Designing a minibinder for an anti-sigma factor antagonist

The binder covers a mostly helical surface of its target, an anti-sigma factor antagonist from Sphingobacteriaceae. Nonpolar side chains lie there alongside histidine, lysine and arginine. All structures and binding outcomes described here come from computation, and none has been measured in a laboratory.

Target sequence: MIEIYKHENYCVLKIGKSEANLELADSLKNAVSATIEKGHIFIIVDFKQVDYVDSTFLAALVSALKEAMKHKGDIAVARLNKHIEHLFRLVRMDKVLMIFPDLPESFTGSFGRNSGGQS

Starting binder, 70 residues: MSRKEQLREMIKEVSEYYKKYKGISPDSPVEKEVIEENEDFLIIRLRFIDKKDGKIYEVGVLYPIFPLKN

Predicted complex (target, then binder):
Amino acid sequence: MIEIYKHENYCVLKIGKSEANLELADSLKNAVSATIEKGHIFIIVDFKQVDYVDSTFLAALVSALKEAMKHKGDIAVARLNKHIEHLFRLVRMDKVLMIFPDLPESFTGSFGRNSGGQS
Amino acid sequence: MSRKEQLREMIKEVSEYYKKYKGISPDSPVEKEVIEENEDFLIIRLRFIDKKDGKIYEVGVLYPIFPLKN
């Protein structure tokens, strides 16, 4: 189950299961699309309850990020456990989206990546 | 560093990490296969055969083709 709620200038998609796998892939994509349809284009996926993530969920996350970017928005992730965060960094997912240790006060895009502001 | 070299290094680092995470003997062989490739990412299957007991571990690893910007 993915819970959706507003937080400051972004929406939170909270993963309500300990495993983020194929069973949640369509739910994630649908939640992102619905959030964008309502005009909320900056989204943080909250992994607080998540102990395990697999490649099918990561594929859904990348697809969702691509959709948000097409609407001039962005997706970040928050509250990864140490194992998941380490894996994200090893596979370079940290180069694709922002990783927050806690839900931030605001989120209006990662790294300035649309403008090349990372140098 | 080329994309091929970057991918090889990522696979090495992920393999070493996964061996530690699962308690697989560090000298255990690792087989790899690209099972999905598109404009946004690769998915690579890693298959570990633990040298100490022959137990098999498999994991799919997503590697993003970054950046995803237009």

The binder's first helix lies against target residues H83, H86, L90 and V91. Its second and third strands and the adjoining loops reach target residues that include S55, L58, A59, V62, K66, R92, M93 and V96. Every edit is made in the binder and compared with the incumbent, the best design up to that point.

Trial 1. What does Y17M, in the binder's first helix, do to the starting design? Prediction: The edited binder ranks far lower, and the starting design remains the incumbent. Y17 hydrogen-bonds to target H83 and packs against H83, H86 and L90. With methionine, the model finds no reliable placement for the binder. The flexible chain has neither a ring nor a hydroxyl, and either loss could be responsible.

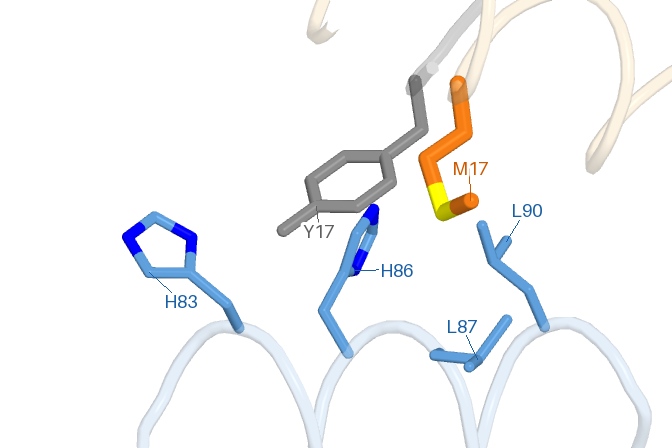
Y17M beside target H83, H86, L87 and L90, with the old side chain in gray, the new one in orange and target residues in blue. Dashes in these pictures mark polar contacts in a single prediction; only those that persist from model to model count as bonds in the text.

Trial 2. How does Y63F, in the third strand, fare? Prediction: It scores above the incumbent and takes its place. Tyrosine lies against target R92, whereas phenylalanine rests on V91. Elsewhere, binder M10 gains contact with target R92, L62 with S55, and P64 with V91. Removing the hydroxyl probably suits the ring to the nonpolar valine and lets its neighbours settle against the target.

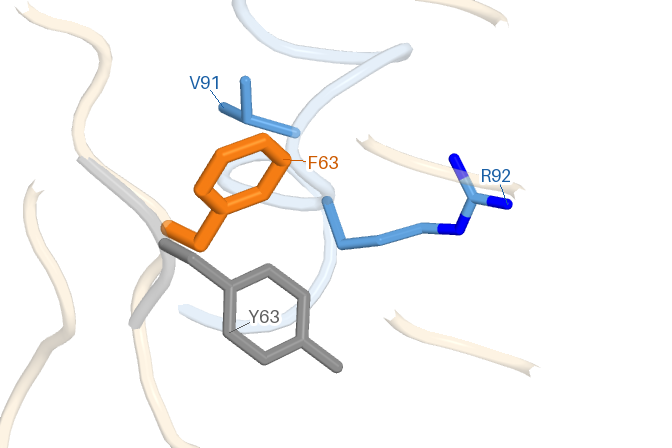
Y63F with target V91 and R92.

Trial 3. With phenylalanine now at this position, what follows from F63W? Prediction: The result is a far poorer predicted binder, so F63 stays. Tryptophan keeps the contact with target V91 and adds R92, but the surroundings shift. Binder M10 and E13 lose their hold on target R92, and I43 leaves S55. New contacts form from binder E13, Y17 and Y21 to target L90, L87 and Y52, respectively. The larger ring seems to force a less favorable fit despite these gains.

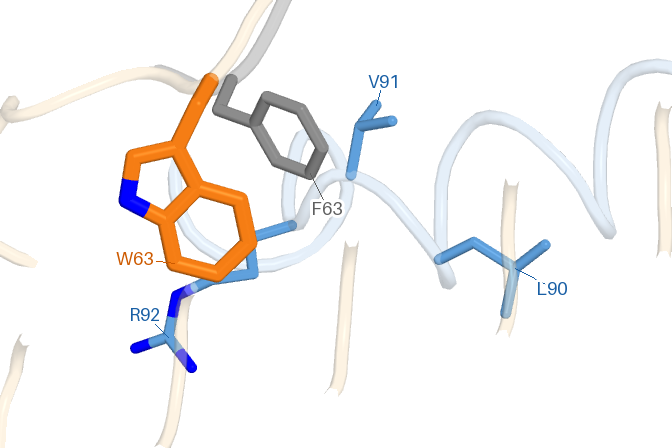
F63W with target L90, V91 and R92.

Trial 4. Where does L62K, also in the third strand, rank? Prediction: It falls far below the incumbent and is dropped. Leucine sits against target S55, L58 and A59, while the lysine variant yields no trustworthy complex. A likely reason is that burying a charge on this largely nonpolar patch strips it of water without supplying an acidic partner.

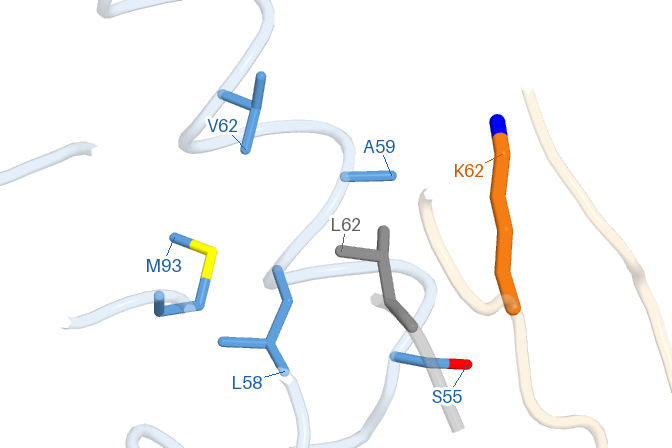
L62K with target S55, L58, A59, V62 and M93.

Trial 5. What is the effect of L68Y, in the loop near the binder's end? Prediction: The ranking is about the same, and the incumbent stands. Leucine only grazes target V96, and tyrosine makes no lasting contact with the target, although binder F66 picks up target M69. Exchanging one marginal contact for another appears to matter little.

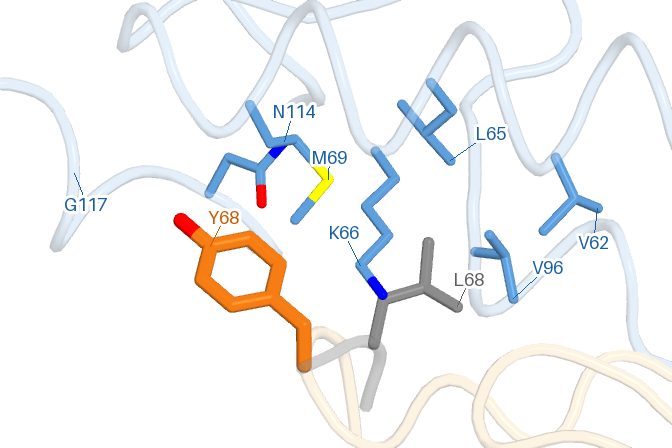
L68Y with target V62, L65, K66, M69, V96, N114 and G117.

Trial 6. How does F41Y, in the second strand, compare? Prediction: It scores about level with the incumbent and is not kept. Both rings pack against target A59 and V62. The ring presumably does the work, with the added hydroxyl accommodated at no clear cost or benefit.

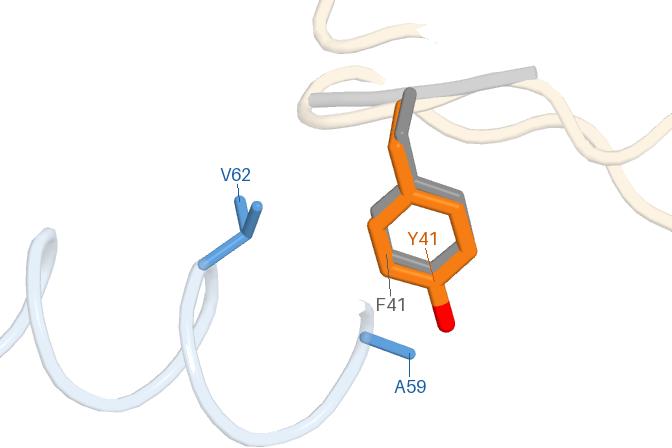
F41Y with target A59 and V62.

Trial 7. What happens with D40A, in the loop before the second strand? Prediction: This variant ranks lower, so D40 is retained. Aspartate lies against target K66 and forms a salt bridge with it. Alanine, short and uncharged, merely brushes V62 and K66. The lost pairing of opposite charges is the likely cause.

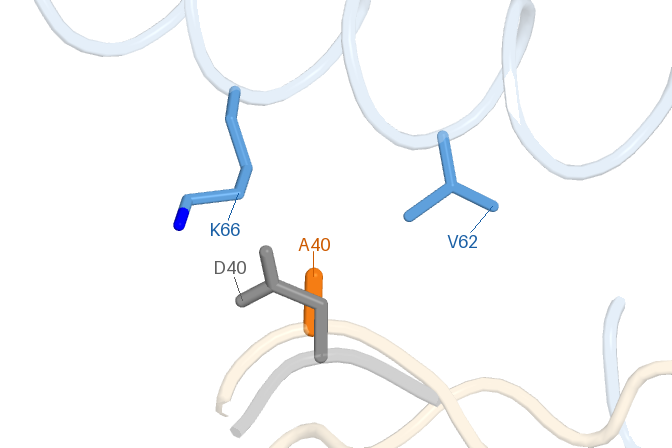
D40A with target V62 and K66.

Trial 8. Back in the third strand, what does L62F do? Prediction: It makes a far poorer predicted binder and is set aside. Phenylalanine preserves leucine's contacts with target S55, L58 and A59 and extends to V62 and M93, but binder F41 loses its contact with V62. The ring may be crowding a space that leucine fills comfortably, so touching more of the target need not mean fitting it better.

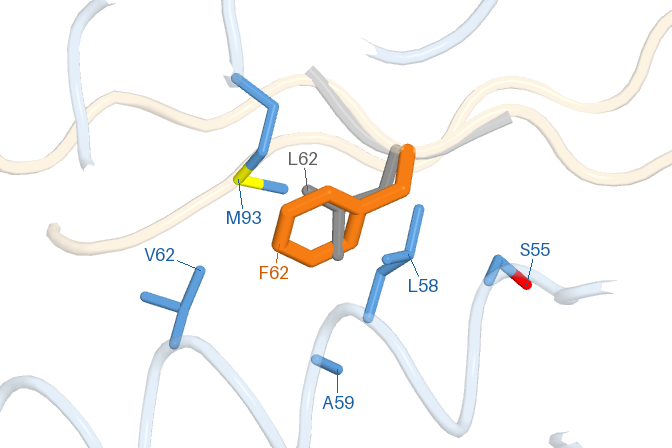
L62F with target S55, L58, A59, V62 and M93.

Trial 9. How does the design respond to D40Y? Prediction: It scores below the incumbent, which is unchanged. Tyrosine still packs against target K66 but cannot form aspartate's salt bridge. With both a small and a large neutral side chain falling short, negative charge looks like the useful property here.

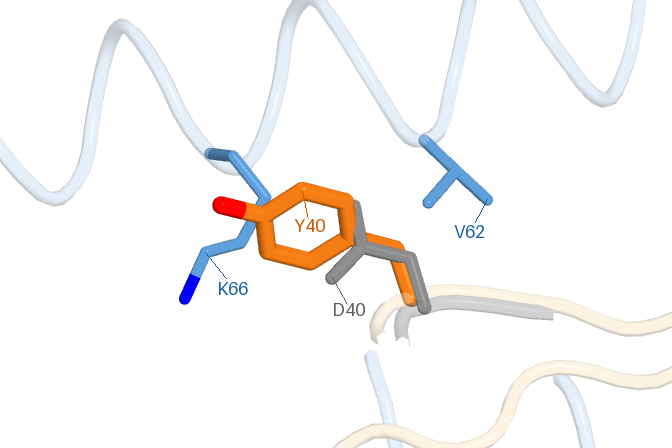
D40Y with target V62 and K66.

Trial 10. What comes of K69Y, next to the binder's last residue? Prediction: The two designs rank about equally, and K69 stays. In the incumbent, the lysine has no persistent target contact. Tyrosine packs against target V96, M98 and R113, and its backbone hydrogen-bonds to the backbone of K95. The contacts do not explain why these additions bring no gain.

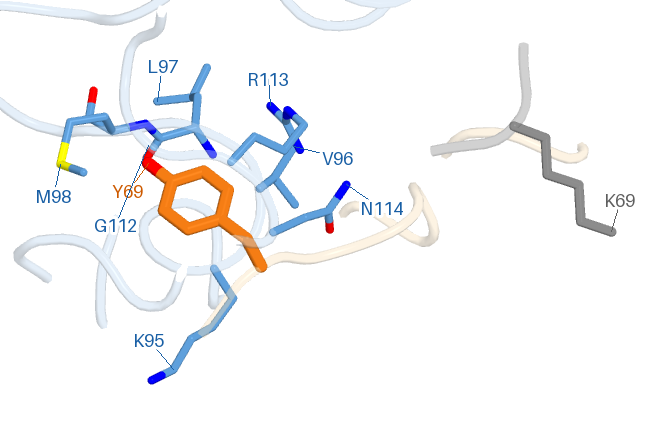
K69Y, with the old binder laid onto the new pose, beside target K95, V96, L97, M98, G112, R113 and N114.

Trial 11. Where does F41P leave the design? Prediction: It ranks far lower and is discarded. Phenylalanine covers target A59 and V62, but with proline the binder has no dependable docked position. Proline removes the aromatic ring shared by phenylalanine and tyrosine. It also restricts the backbone and lacks the amide hydrogen used in strand pairing, so the damage may involve the binder's fold as well as its interface.

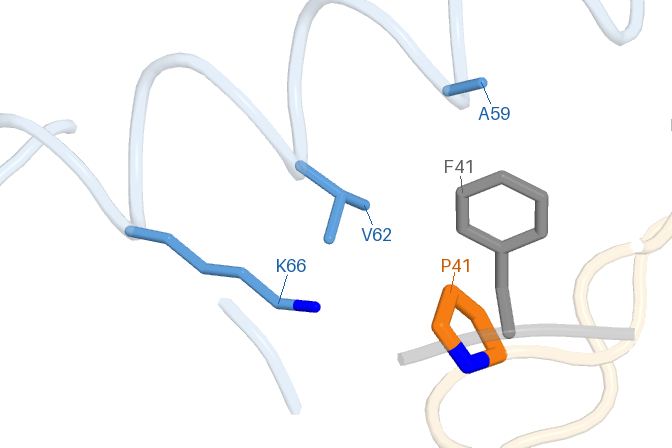
F41P with target A59, V62 and K66.

Trial 12. What does G60D, in the third strand, change? Prediction: It gives a better predicted binder and becomes the incumbent, carrying Y63F with it. Glycine and aspartate alike make only glancing contact with target S55, so the contacts do not account for the gain. Replacing a flexible glycine might steady the strand, but that is conjecture.

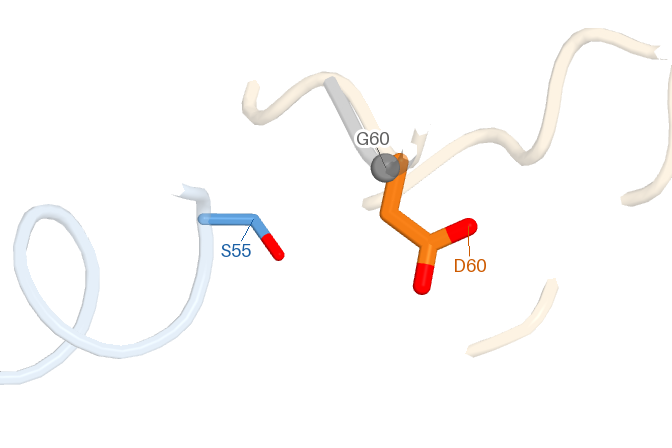
G60D with target S55.

Trial 13. How does S25D, in a loop after the first helix, perform? Prediction: It scores much the same as the new incumbent and is not carried forward. Neither serine nor aspartate keeps up any contact with the target. The added charge probably has little effect because it has no target partner nearby.

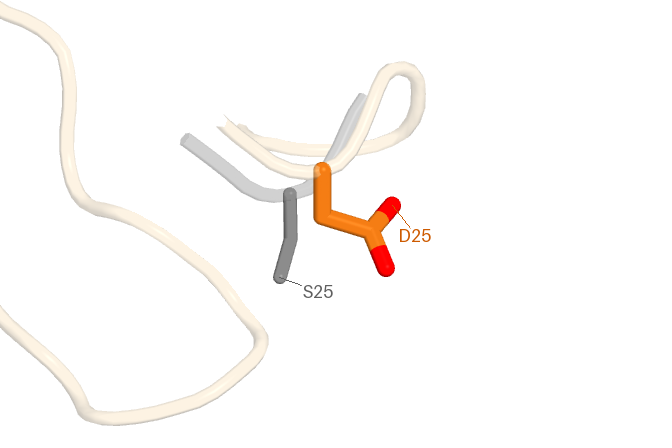
S25D, with no target residue close enough to be drawn.

Trial 14. What is the outcome of Y21L, in the first helix? Prediction: The variant ranks lower, and Y21 remains. Tyrosine packs against target H83, whereas leucine has no stable target contact. Binder Y17 also stops packing against H83. This suggests that the two tyrosines work together around the histidine, and that leucine lacks the reach or the flat face to take part.

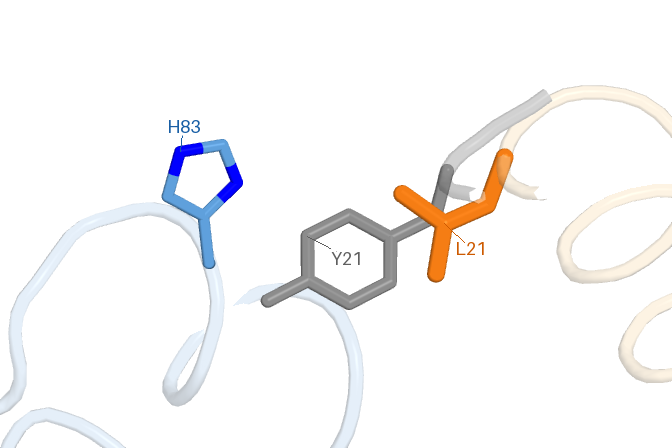
Y21L with target H83.

Trial 15. How does the charge reversal E13K, in the same helix, turn out? Prediction: The ranking hardly moves, and the incumbent keeps E13. Glutamate forms a salt bridge with target R92, while lysine gives that up and just skims L90. This bridge seems dispensable, unlike the one made by binder D40, perhaps because water competes well for these charges.

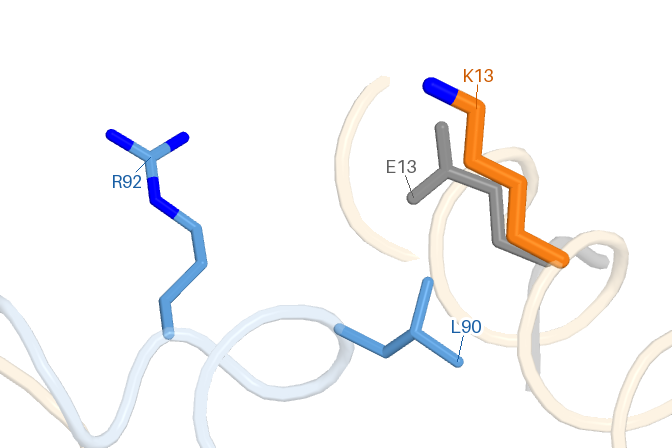
E13K with target L90 and R92.

Trial 16. What does L62Y do in the third strand? Prediction: It scores far below the incumbent, so leucine stays. Like phenylalanine, tyrosine adds target V62 and M93 to the contacts with S55, L58 and A59. This time binder E39 loses its salt bridge with target K66. Both aromatic replacements disturb a contact elsewhere, which supports the idea that a ring is too bulky here.

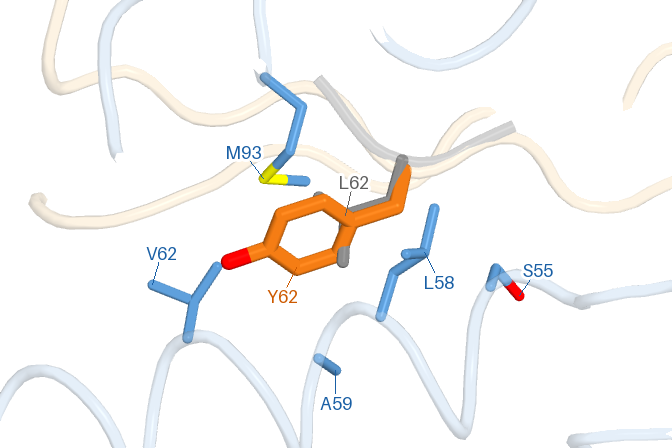
L62Y with target S55, L58, A59, V62 and M93.

The best design overall carries G60D+Y63F. It ranks far higher than the starting design, and its interface is predicted with confidence.

Final binder: MSRKEQLREMIKEVSEYYKKYKGISPDSPVEKEVIEENEDFLIIRLRFIDKKDGKIYEVDVLFPIFPLKN

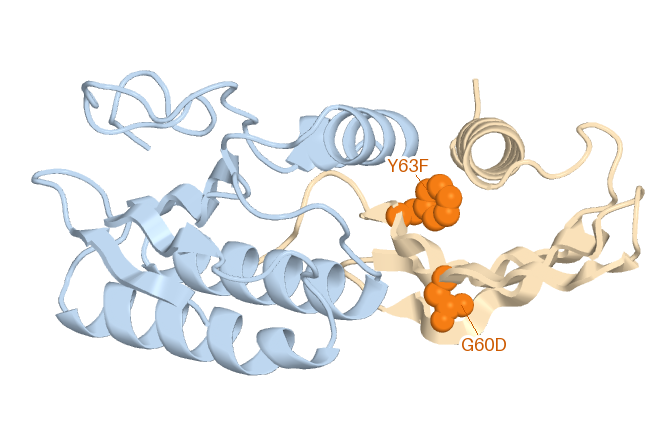
The whole final complex, with the target in pale blue, the binder in pale orange and the side chains that differ from the start as orange spheres.

For this target, the predictions favor a well-fitted nonpolar center. Binder position 62 does best with leucine against target S55, L58 and A59, and position 63 with phenylalanine against V91. Position 41 suits an aromatic ring, either phenylalanine or tyrosine, over target A59 and V62. Along the binder's helix, the favored residues are tyrosines at 17 and 21, both meeting target H83, with Y17 supplying a hydrogen bond and also covering H86 and L90.

Among charged residues, the predictions favor aspartate at binder position 40, paired with target K66, and aspartate over glycine at 60, for reasons the contacts leave open. Binder E39 also pairs with target K66, and P64 packs against V91, M93 and V96, though neither is tested by an edit. Positions 13, 25, 68 and 69 tolerate the replacements tried without a clear gain.

The changes to avoid, according to these predictions, are lysine or an aromatic ring at binder position 62, tryptophan at 63, proline at 41, and the loss of the charge at 40 or the tyrosines at 17 and 21. Side chains that match the space and chemistry available tend to fare better than those that simply touch more of the target.